# An antibody Fv against a transposase helix-turn-helix domain

The binder covers helical surfaces and adjoining loops of the putative helix-turn-helix domain of a Cyanophyceae transposase, where aromatic and aliphatic side chains lie among polar and charged ones. All structures and binding effects described here come from calculation, and none has been measured.

Target sequence: MAKHAGYARFVFNWGLHLWRSAYEEGLKPNINSIKKVFTHYVKPQYPWMSELSSKVYQYAFINLGDAFKRFFKGISSYPII

Starting Fv: VH: EVQLVQSGAELKKPGESLKISCKASGYSFTKYALVWVRQMPGEGLEWMGSIDPSNSDTRYSLSFEGRVTFSVDKSTTTAYLQWSSLKVSDSAIYYCARLLNLSDFVYVLDPWGQGTLVTVSS VL: DIVMTQSPSSLSASVGDRVTITCRASQSITYPPNWYQQKPGKAPKVLIYAFDTLTSGIPSRFSGSGSGSHFTLTISSLQPEDFATYYCQEFDRSGRVTFGQGTKVEIK

Structure prediction before any mutation:
């Protein structure tokens, strides 16, 4: 249970950092592309991630996408780590 | 605005020394590494090496180790590329670029300086 | 050491043509590669970062794809301003930078 919460937090924070950095540098971030980068290049770096449910990172990206929808509608501040 | 502005073109003779500059502005100079790239006439891009401005740690490509020196001046946010003894084969355009770290495992070279043309001829 | 091999080295094409440039790493790469466009007399600029993500101001006729050691840049309908040299680029695990040899796209 603690491993699943840490995994979700890691993925959310990693995706948030990438999106924020790209946005601030004018590199036009894309949530679907960020998810593909995670699955192809980041997840393979951490063998323990393959031992956990893929639903964990999938929900993390859903939550990240929802946070940015709220931000662009002006409902909340910039997503926080 | 994030910019890298390089020093002007150089016309030199073999055996002379040279130091060219890359002035950074619009970002925290010590937060990102700087990369040097050579482009010989009519040829592709060739990584020469990198420097971390925070501690002056350098990494040289095997082809350039011992042939050039990288340095930085934190007070003027300027990086330098230096030769002690130029050869005709050093004639090329030299670029600096910022190594932008967007997140763990995601890097890109952005922005690039405008390039410095170095011509070495007898 | 990773070697990035682009194909073709040059090509001649007409406005409106579909252009495909491939980049092959000598081994599976750890970091998503980038694509740069360089016009004559100009510095390279980022076209695509993180293997498939277009930068701001880059038209949707450009696309990146690929996985493992094989990557493709496609221009779906070549325009006059697209005649340039294109480079793929990778970072290795030790922080070294590798460029493909470049692909020059010229007017037929």
């Amino acid at each position: 249970m603690a491993k699943h919460a840490g995994y979700a937090r890691f993925v959310f924070n990693w995706g948030l950092h990438l999106w924020r950095s790209a946005y601030e540098e004018g590199l036009k971030p894309n949530i679907n592309s960020i998810k593909k980068v995670f699955t192809h290049y980041v997840k393979p770096q951490y063998p323990w991630m393959s031992e956990l449910s893929s639903k964990v990172y999938q929900y993390a990206f859903i939550n990240l996408g929802d946070a940015f929808k709220r931000f662009f509608k002006g409902i909340s501040s910039y997503p926080i780590i | 605005e994030v910019q890298l502005v390089q020093s002007g073109a150089e016309l030199k003779k073999p055996g002379e020394s040279l130091k060219i500059s890359c002035k950074a502005s619009g970002y925290s100079f010590t937060k990102y590494a700087l990369v040097w790239v050579r482009q010989m006439p009519g040829e592709g891009l060739e990584w020469m090496g990198s420097i971390d401005p925070s501690n002056s740690d350098t990494r040289y490509s095997l082809s350039f180790e011992g042939r050039v020196t990288f340095s930085v001046d934190k007070s003027t946010t300027t990086a330098y590329l230096q030769w002690s003894s130029l050869k005709v084969s050093d004639s090329a355009i030299y670029y600096c670029a910022r190594l932008l770290n967007l997140s763990d495992f995601v890097y890109v070279l952005d922005p690039w300086g405008q390039g410095t043309l170095v011509t070495v001829s007898s | 050491d990773i070697v990035m091999t682009q194909s073709p080295s040059s090509l001649s094409a007409s406005v409106g043509d579909r252009v495909t440039i491939t980049c092959r790493a000598s081994q599976s790469i750890t970091y998503p590669p980038n694509w740069y466009q360089q016009k004559p007399g100009k510095a390279p600029k980022v076209l695509i970062y993180a293997f498939d993500t277009l930068t701001s101001g880059i038209p949707s006729r450009f696309s990146g794809s690929g996985s493992g050691s094989h990557f493709t840049l496609t221009i779906s309908s070549l325009q006059p301003e697209d005649f340039a040299t294109y480079y793929c680029q990778e970072f290795d695990r030790s922080g070294r930078v590798t460029f493909g040899q470049g692909t020059k796209v010229e007017i037929k």

HC and LC denote the binder's heavy and light chains, each numbered sequentially. Every candidate is compared with the parent sequence, the best design up to that point.

## HC p.Tyr32Arg / LC p.Thr53Leu

This pair is predicted to leave binding about unchanged. In CDR-H1, Arg32 turns a glancing contact with target Glu25 into a salt bridge, while Leu53 in CDR-L2 packs against target Ser33. HC Ser103 and LC Tyr49 lose hydrogen bonds to the target backbone, perhaps offsetting these gains. The parent stays.

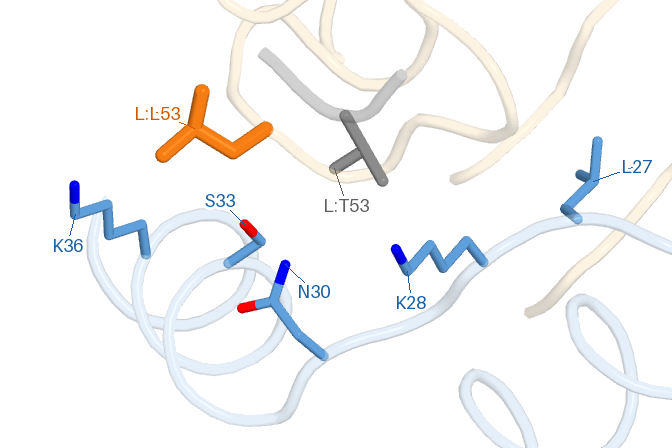
LC p.Thr53Leu near target Leu27, Asn30 and Ser33, with the old side chain gray, the new one orange and target residues blue. These views use one predicted model apiece and draw its polar contacts as dashes; a bond that most other predictions lack is treated as absent in the text.

## HC p.Leu102Ile / LC p.Arg93Gln

The calculation strongly disfavors this candidate. In the parent, CDR-H3 Leu102 nestles against target Leu18, Ser21 and Leu27, its backbone hydrogen-bonded to Ser21, while CDR-L3 Arg93 bonds to target Gln45. The variant cannot be placed reliably. Isoleucine branches closer to the backbone and may fit poorly, but either substitution could be responsible.

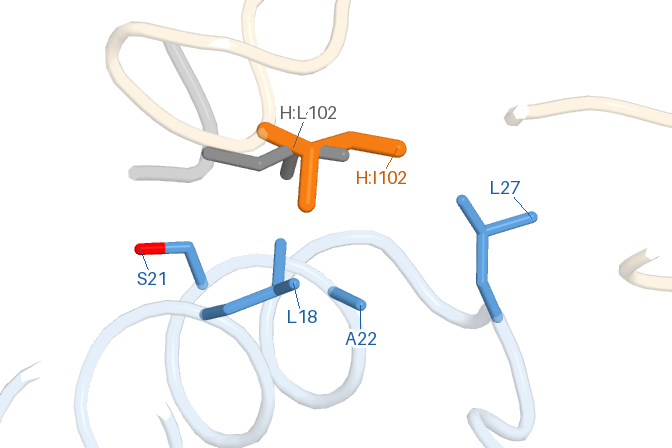
HC p.Leu102Ile beside target Leu18, Ser21, Ala22 and Leu27.

## LC p.Pro32Gly / LC p.Asp52Leu

A weaker binder is expected from these substitutions. Pro32 in CDR-L1 normally rests on target Tyr41, and Asp52 in CDR-L2 hydrogen-bonds to target Ser33 and pairs with Lys36. No dependable binding geometry emerges. Glycine may loosen its loop, and leucine can supply neither polar interaction.

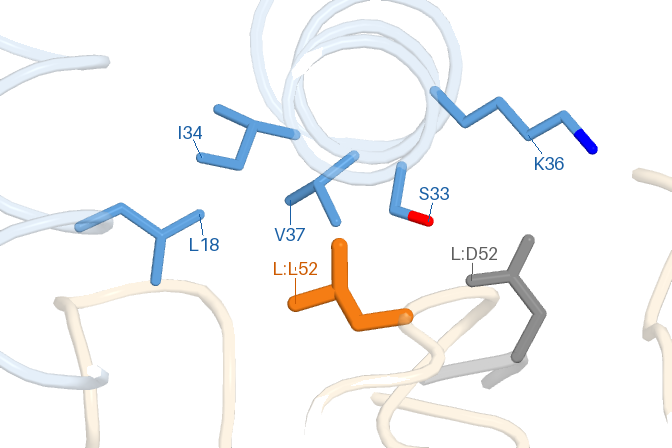
LC p.Asp52Leu with target Ser33, Lys36 and Val37.

## HC p.Arg98Lys / LC p.Phe51Leu

The calculation has no clear preference here, so the parent is kept. Lys98 in CDR-H3 preserves arginine's salt bridge to target Glu25. In CDR-L2, Phe51 spans target Lys36, Val37 and Tyr41, whereas the smaller leucine packs only on Lys36. LC Tyr49 also loses its bond to the target backbone, but HC Asp110 no longer crowds the like-charged Glu25, which may compensate.

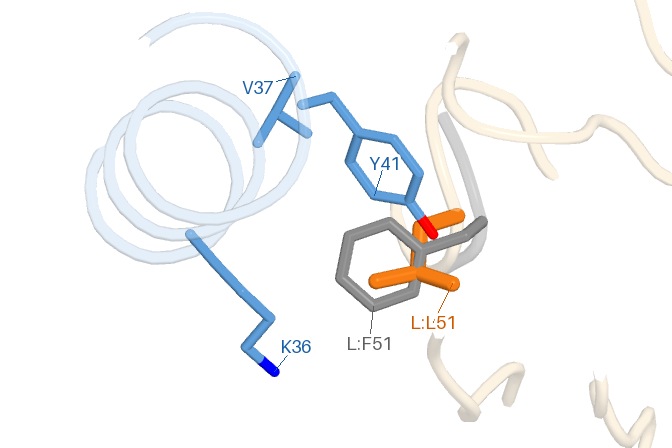
LC p.Phe51Leu facing target Lys36, Val37 and Tyr41.

## HC p.Leu102His / LC p.Thr30Met

This combination is predicted to bind worse, and its placement is uncertain. Thr30 in CDR-L1 only brushes target Tyr41 and Gln45, while Leu102 is closely packed. A polar ring between target Leu18 and Leu27 is the likelier problem, although methionine's effect is not isolated.

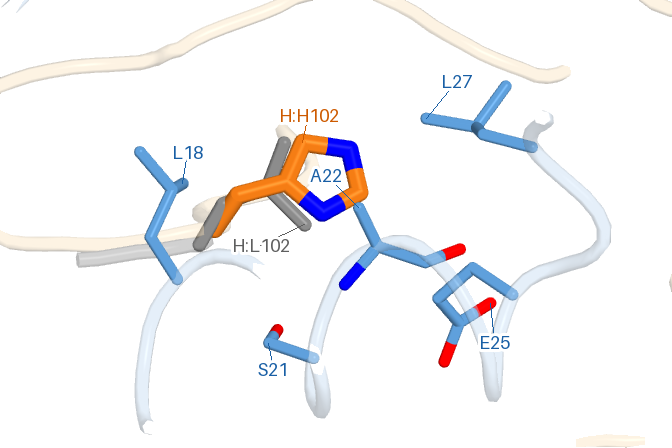
HC p.Leu102His among target Leu18, Ser21 and Leu27.

## HC p.Ser103Ala / LC p.Asp52Glu

These substitutions are predicted to stabilize the complex, and both enter the parent sequence. Ala103 in CDR-H3 gives up serine's hydrogen bonds to target Trp14 but still packs on Trp14 and Leu18, a largely nonpolar surface that plausibly suits a methyl group. Glu52 keeps the bond to target Ser33 and the salt bridge to Lys36, and its longer side chain now also packs along that lysine.

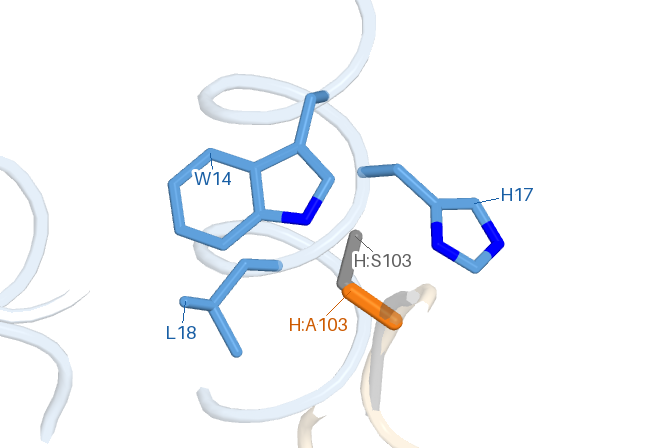
HC p.Ser103Ala next to target Trp14, His17 and Leu18.

## HC p.Leu100Phe / HC p.Val106Ser

Much weaker binding is predicted for this CDR-H3 pair. The parent's Leu100 lies against target Glu25 and its Val106 against target Leu18, but the variant yields no trustworthy arrangement. Phenylalanine may crowd the first site, and serine may leave the second poorly covered.

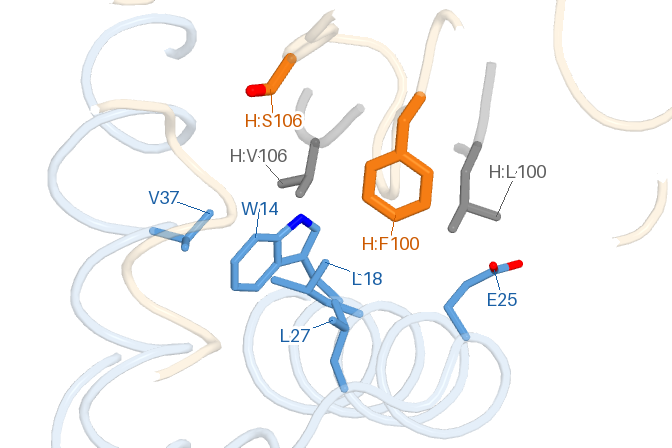
HC p.Leu100Phe and HC p.Val106Ser with target Trp14, Leu18, Glu25 and Leu27.

## HC p.Leu102Ile / LC p.Tyr31Leu

This candidate is expected to be a far weaker binder, with no reliable placement. Tyr31 in CDR-L1 merely grazes target Tyr41. Leu102 has more to lose, with its packing and its backbone bonds to target His17 and Ser21. Isoleucine has now fared badly with different partners, suggesting that shape matters as well as hydrophobicity.

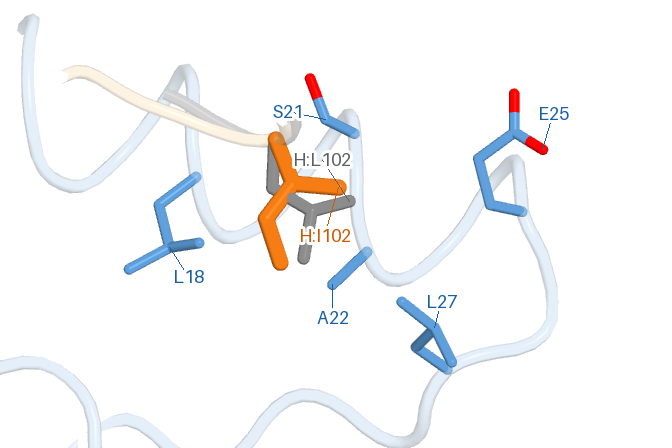
HC p.Leu102Ile surrounded by target Leu18, Ser21, Glu25 and Leu27.

## HC p.Ala103Gln / LC p.Thr30Gly

The calculation disfavors this pair. Gln103 keeps alanine's packing, adds contact with target His17, and hydrogen-bonds to His17 and the Trp14 backbone. Gly30 retains the backbone bond that Thr30 makes to target Gln45 in the current parent. However, LC Glu52 loses its bond to target Ser33. That loss, the cost of burying an amide or glycine's flexibility could outweigh the new contacts.

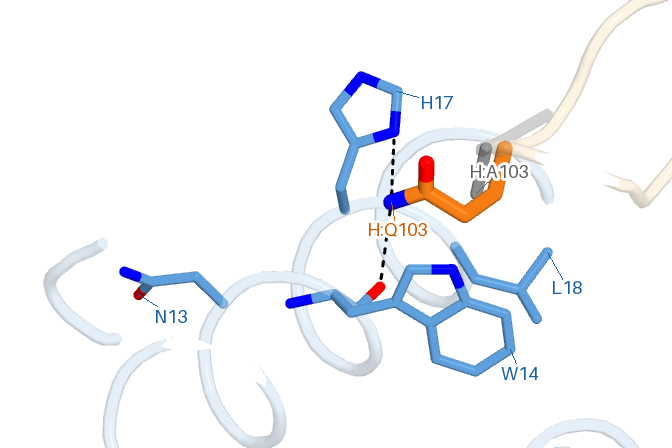
HC p.Ala103Gln alongside target Asn13, Trp14, His17 and Leu18.

## LC p.Pro32Gln / LC p.Ser56Ile

Together these are predicted to destabilize the complex severely, and the variant's position is unresolved. Glutamine replaces the rigid proline ring that sits on target Tyr41. In CDR-L2, isoleucine removes the hydroxyl of Ser56, a residue that hydrogen-bonds to the backbone of target Gly26. Either loss could matter.

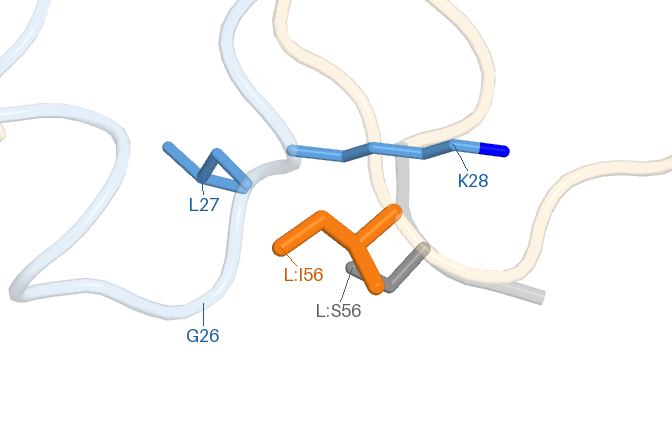
LC p.Ser56Ile near target Gly26, Leu27 and Lys28, with the variant overlaid on the parent's pose.

## HC p.Asp110Asn / LC p.Tyr31Leu

The calculation favors this candidate, which becomes the parent. Asp110 in CDR-H3 skims target Leu27, and asparagine skims both Leu27 and Glu25. Removing a negative charge near Glu25 may ease repulsion. Leu31 touches target Tyr41 as lightly as tyrosine does, and its acceptance here further implicates HC Ile102 in their earlier pairing.

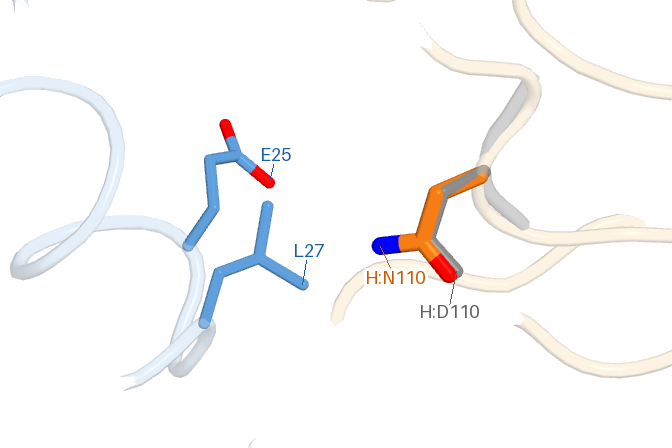
HC p.Asp110Asn near target Glu25 and Leu27.

## HC p.Tyr32Ile / LC p.Ile29Leu

Better binding is predicted, and both substitutions carry forward. Ile32 loses tyrosine's faint touch on target Glu25 and makes no lasting contact. In CDR-L1, Leu29 remains as marginal to target Tyr41 as isoleucine. The contacts do not explain the gain.

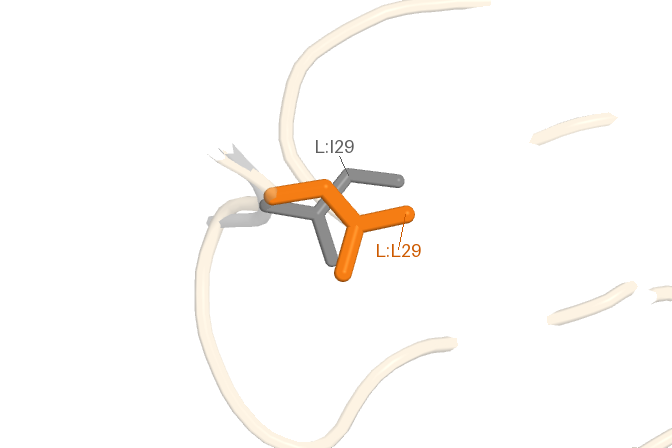
LC p.Ile29Leu, with no target residue close enough to draw.

## HC p.Asp104Leu / LC p.Tyr49Phe

This candidate is expected to bind about as well as the parent, which is retained. Leu104 in CDR-H3 keeps the backbone bond to target Trp14 and adds packing on Tyr46. Framework Phe49 lacks tyrosine's bond to the target backbone but packs on Ala22 and Leu27. LC Thr53 gains contact with target Pro29, while HC Leu102 loses Leu27, so gains and losses may cancel.

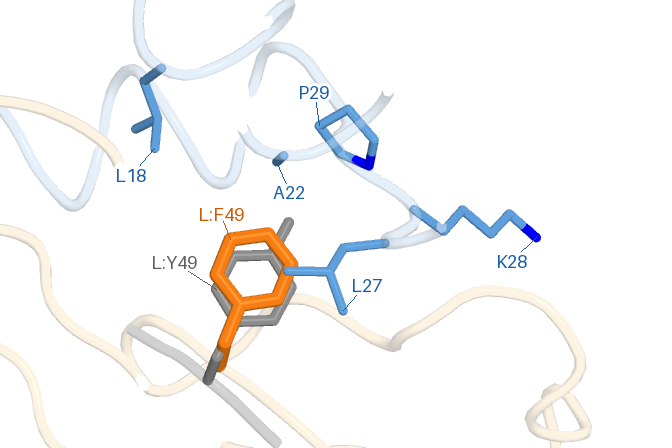
LC p.Tyr49Phe beside target Ala22, Leu27, Lys28 and Pro29.

## LC p.Phe91Lys / LC p.Arg93Leu

A stronger binder is expected from this CDR-L3 pair, and it becomes the parent. Neither residue at position 91 makes sustained target contact, and Leu93 trades arginine's hydrogen bond to target Gln45 for a light touch. LC Glu52 gains packing on target Ser33, hinting at an indirect adjustment, but the cause is unclear.

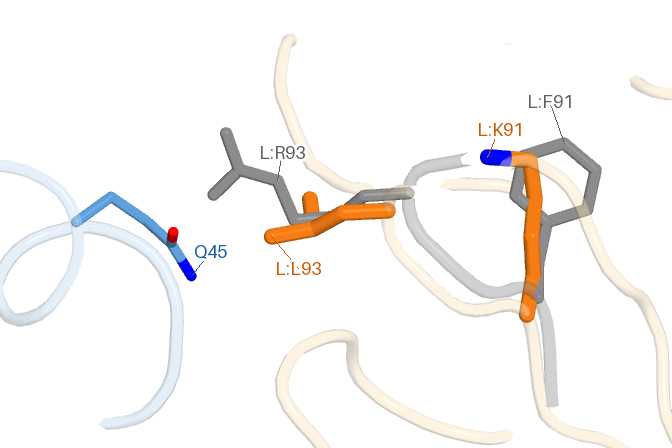
LC p.Phe91Lys and LC p.Arg93Leu with target Gln45.

## LC p.Leu31Tyr / LC p.Phe51Thr

This pair is predicted to bind worse and is not adopted. The restored Tyr31 remains peripheral. Thr51 gives up phenylalanine's packing on target Lys36, Val37 and Tyr41, only just reaching the last, and LC Thr30 loses its backbone bond to target Gln45. Threonine is probably too small and polar for this patch, though the reversion may contribute.

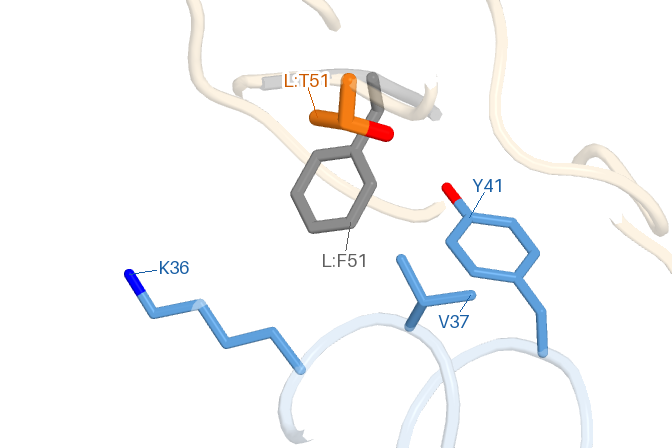
LC p.Phe51Thr opposite target Lys36, Val37 and Tyr41.

## The resulting design

The best design carries HC p.Tyr32Ile/p.Ser103Ala/p.Asp110Asn and LC p.Ile29Leu/p.Tyr31Leu/p.Asp52Glu/p.Phe91Lys/p.Arg93Leu. It is predicted to bind far better than the starting Fv, with a confidently modelled interface.

Final Fv: VH: EVQLVQSGAELKKPGESLKISCKASGYSFTKIALVWVRQMPGEGLEWMGSIDPSNSDTRYSLSFEGRVTFSVDKSTTTAYLQWSSLKVSDSAIYYCARLLNLADFVYVLNPWGQGTLVTVSS VL: DIVMTQSPSSLSASVGDRVTITCRASQSLTLPPNWYQQKPGKAPKVLIYAFETLTSGIPSRFSGSGSGSHFTLTISSLQPEDFATYYCQEKDLSGRVTFGQGTKVEIK

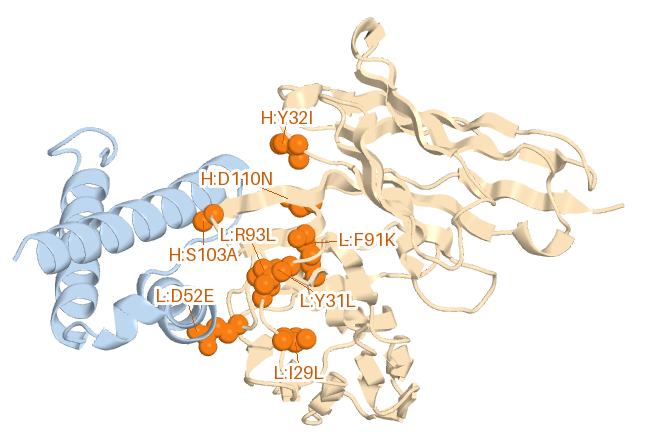
The final complex, with the target pale blue, the binder pale orange and side chains differing from the start as orange spheres.

## What the target wants from a binder

Because substitutions come in pairs, individual preferences remain inferences. The predictions favor a nonpolar CDR-H3 face: HC Leu102 against target Leu18, Ser21 and Leu27, a small Ala103 against Trp14, Val106 on Leu18, and Phe105 on Val42, Gln45 and Tyr46. Around target Glu25, they favor HC Leu100 for packing, arginine or lysine at HC 98, and neutral asparagine at HC 110.

On the light chain, they favor Glu52 against target Ser33 and Lys36, a sizable hydrophobic residue at LC 51, Pro32 on target Tyr41, and Ser56 bonding to the Gly26 backbone.

Candidates fare worse in the calculation when they replace HC Leu102 or LC Pro32, remove the acid at LC 52, put threonine at LC 51, or alter HC Leu100 and Val106 together. Extra hydrogen bonds or salt bridges do not guarantee better predicted binding.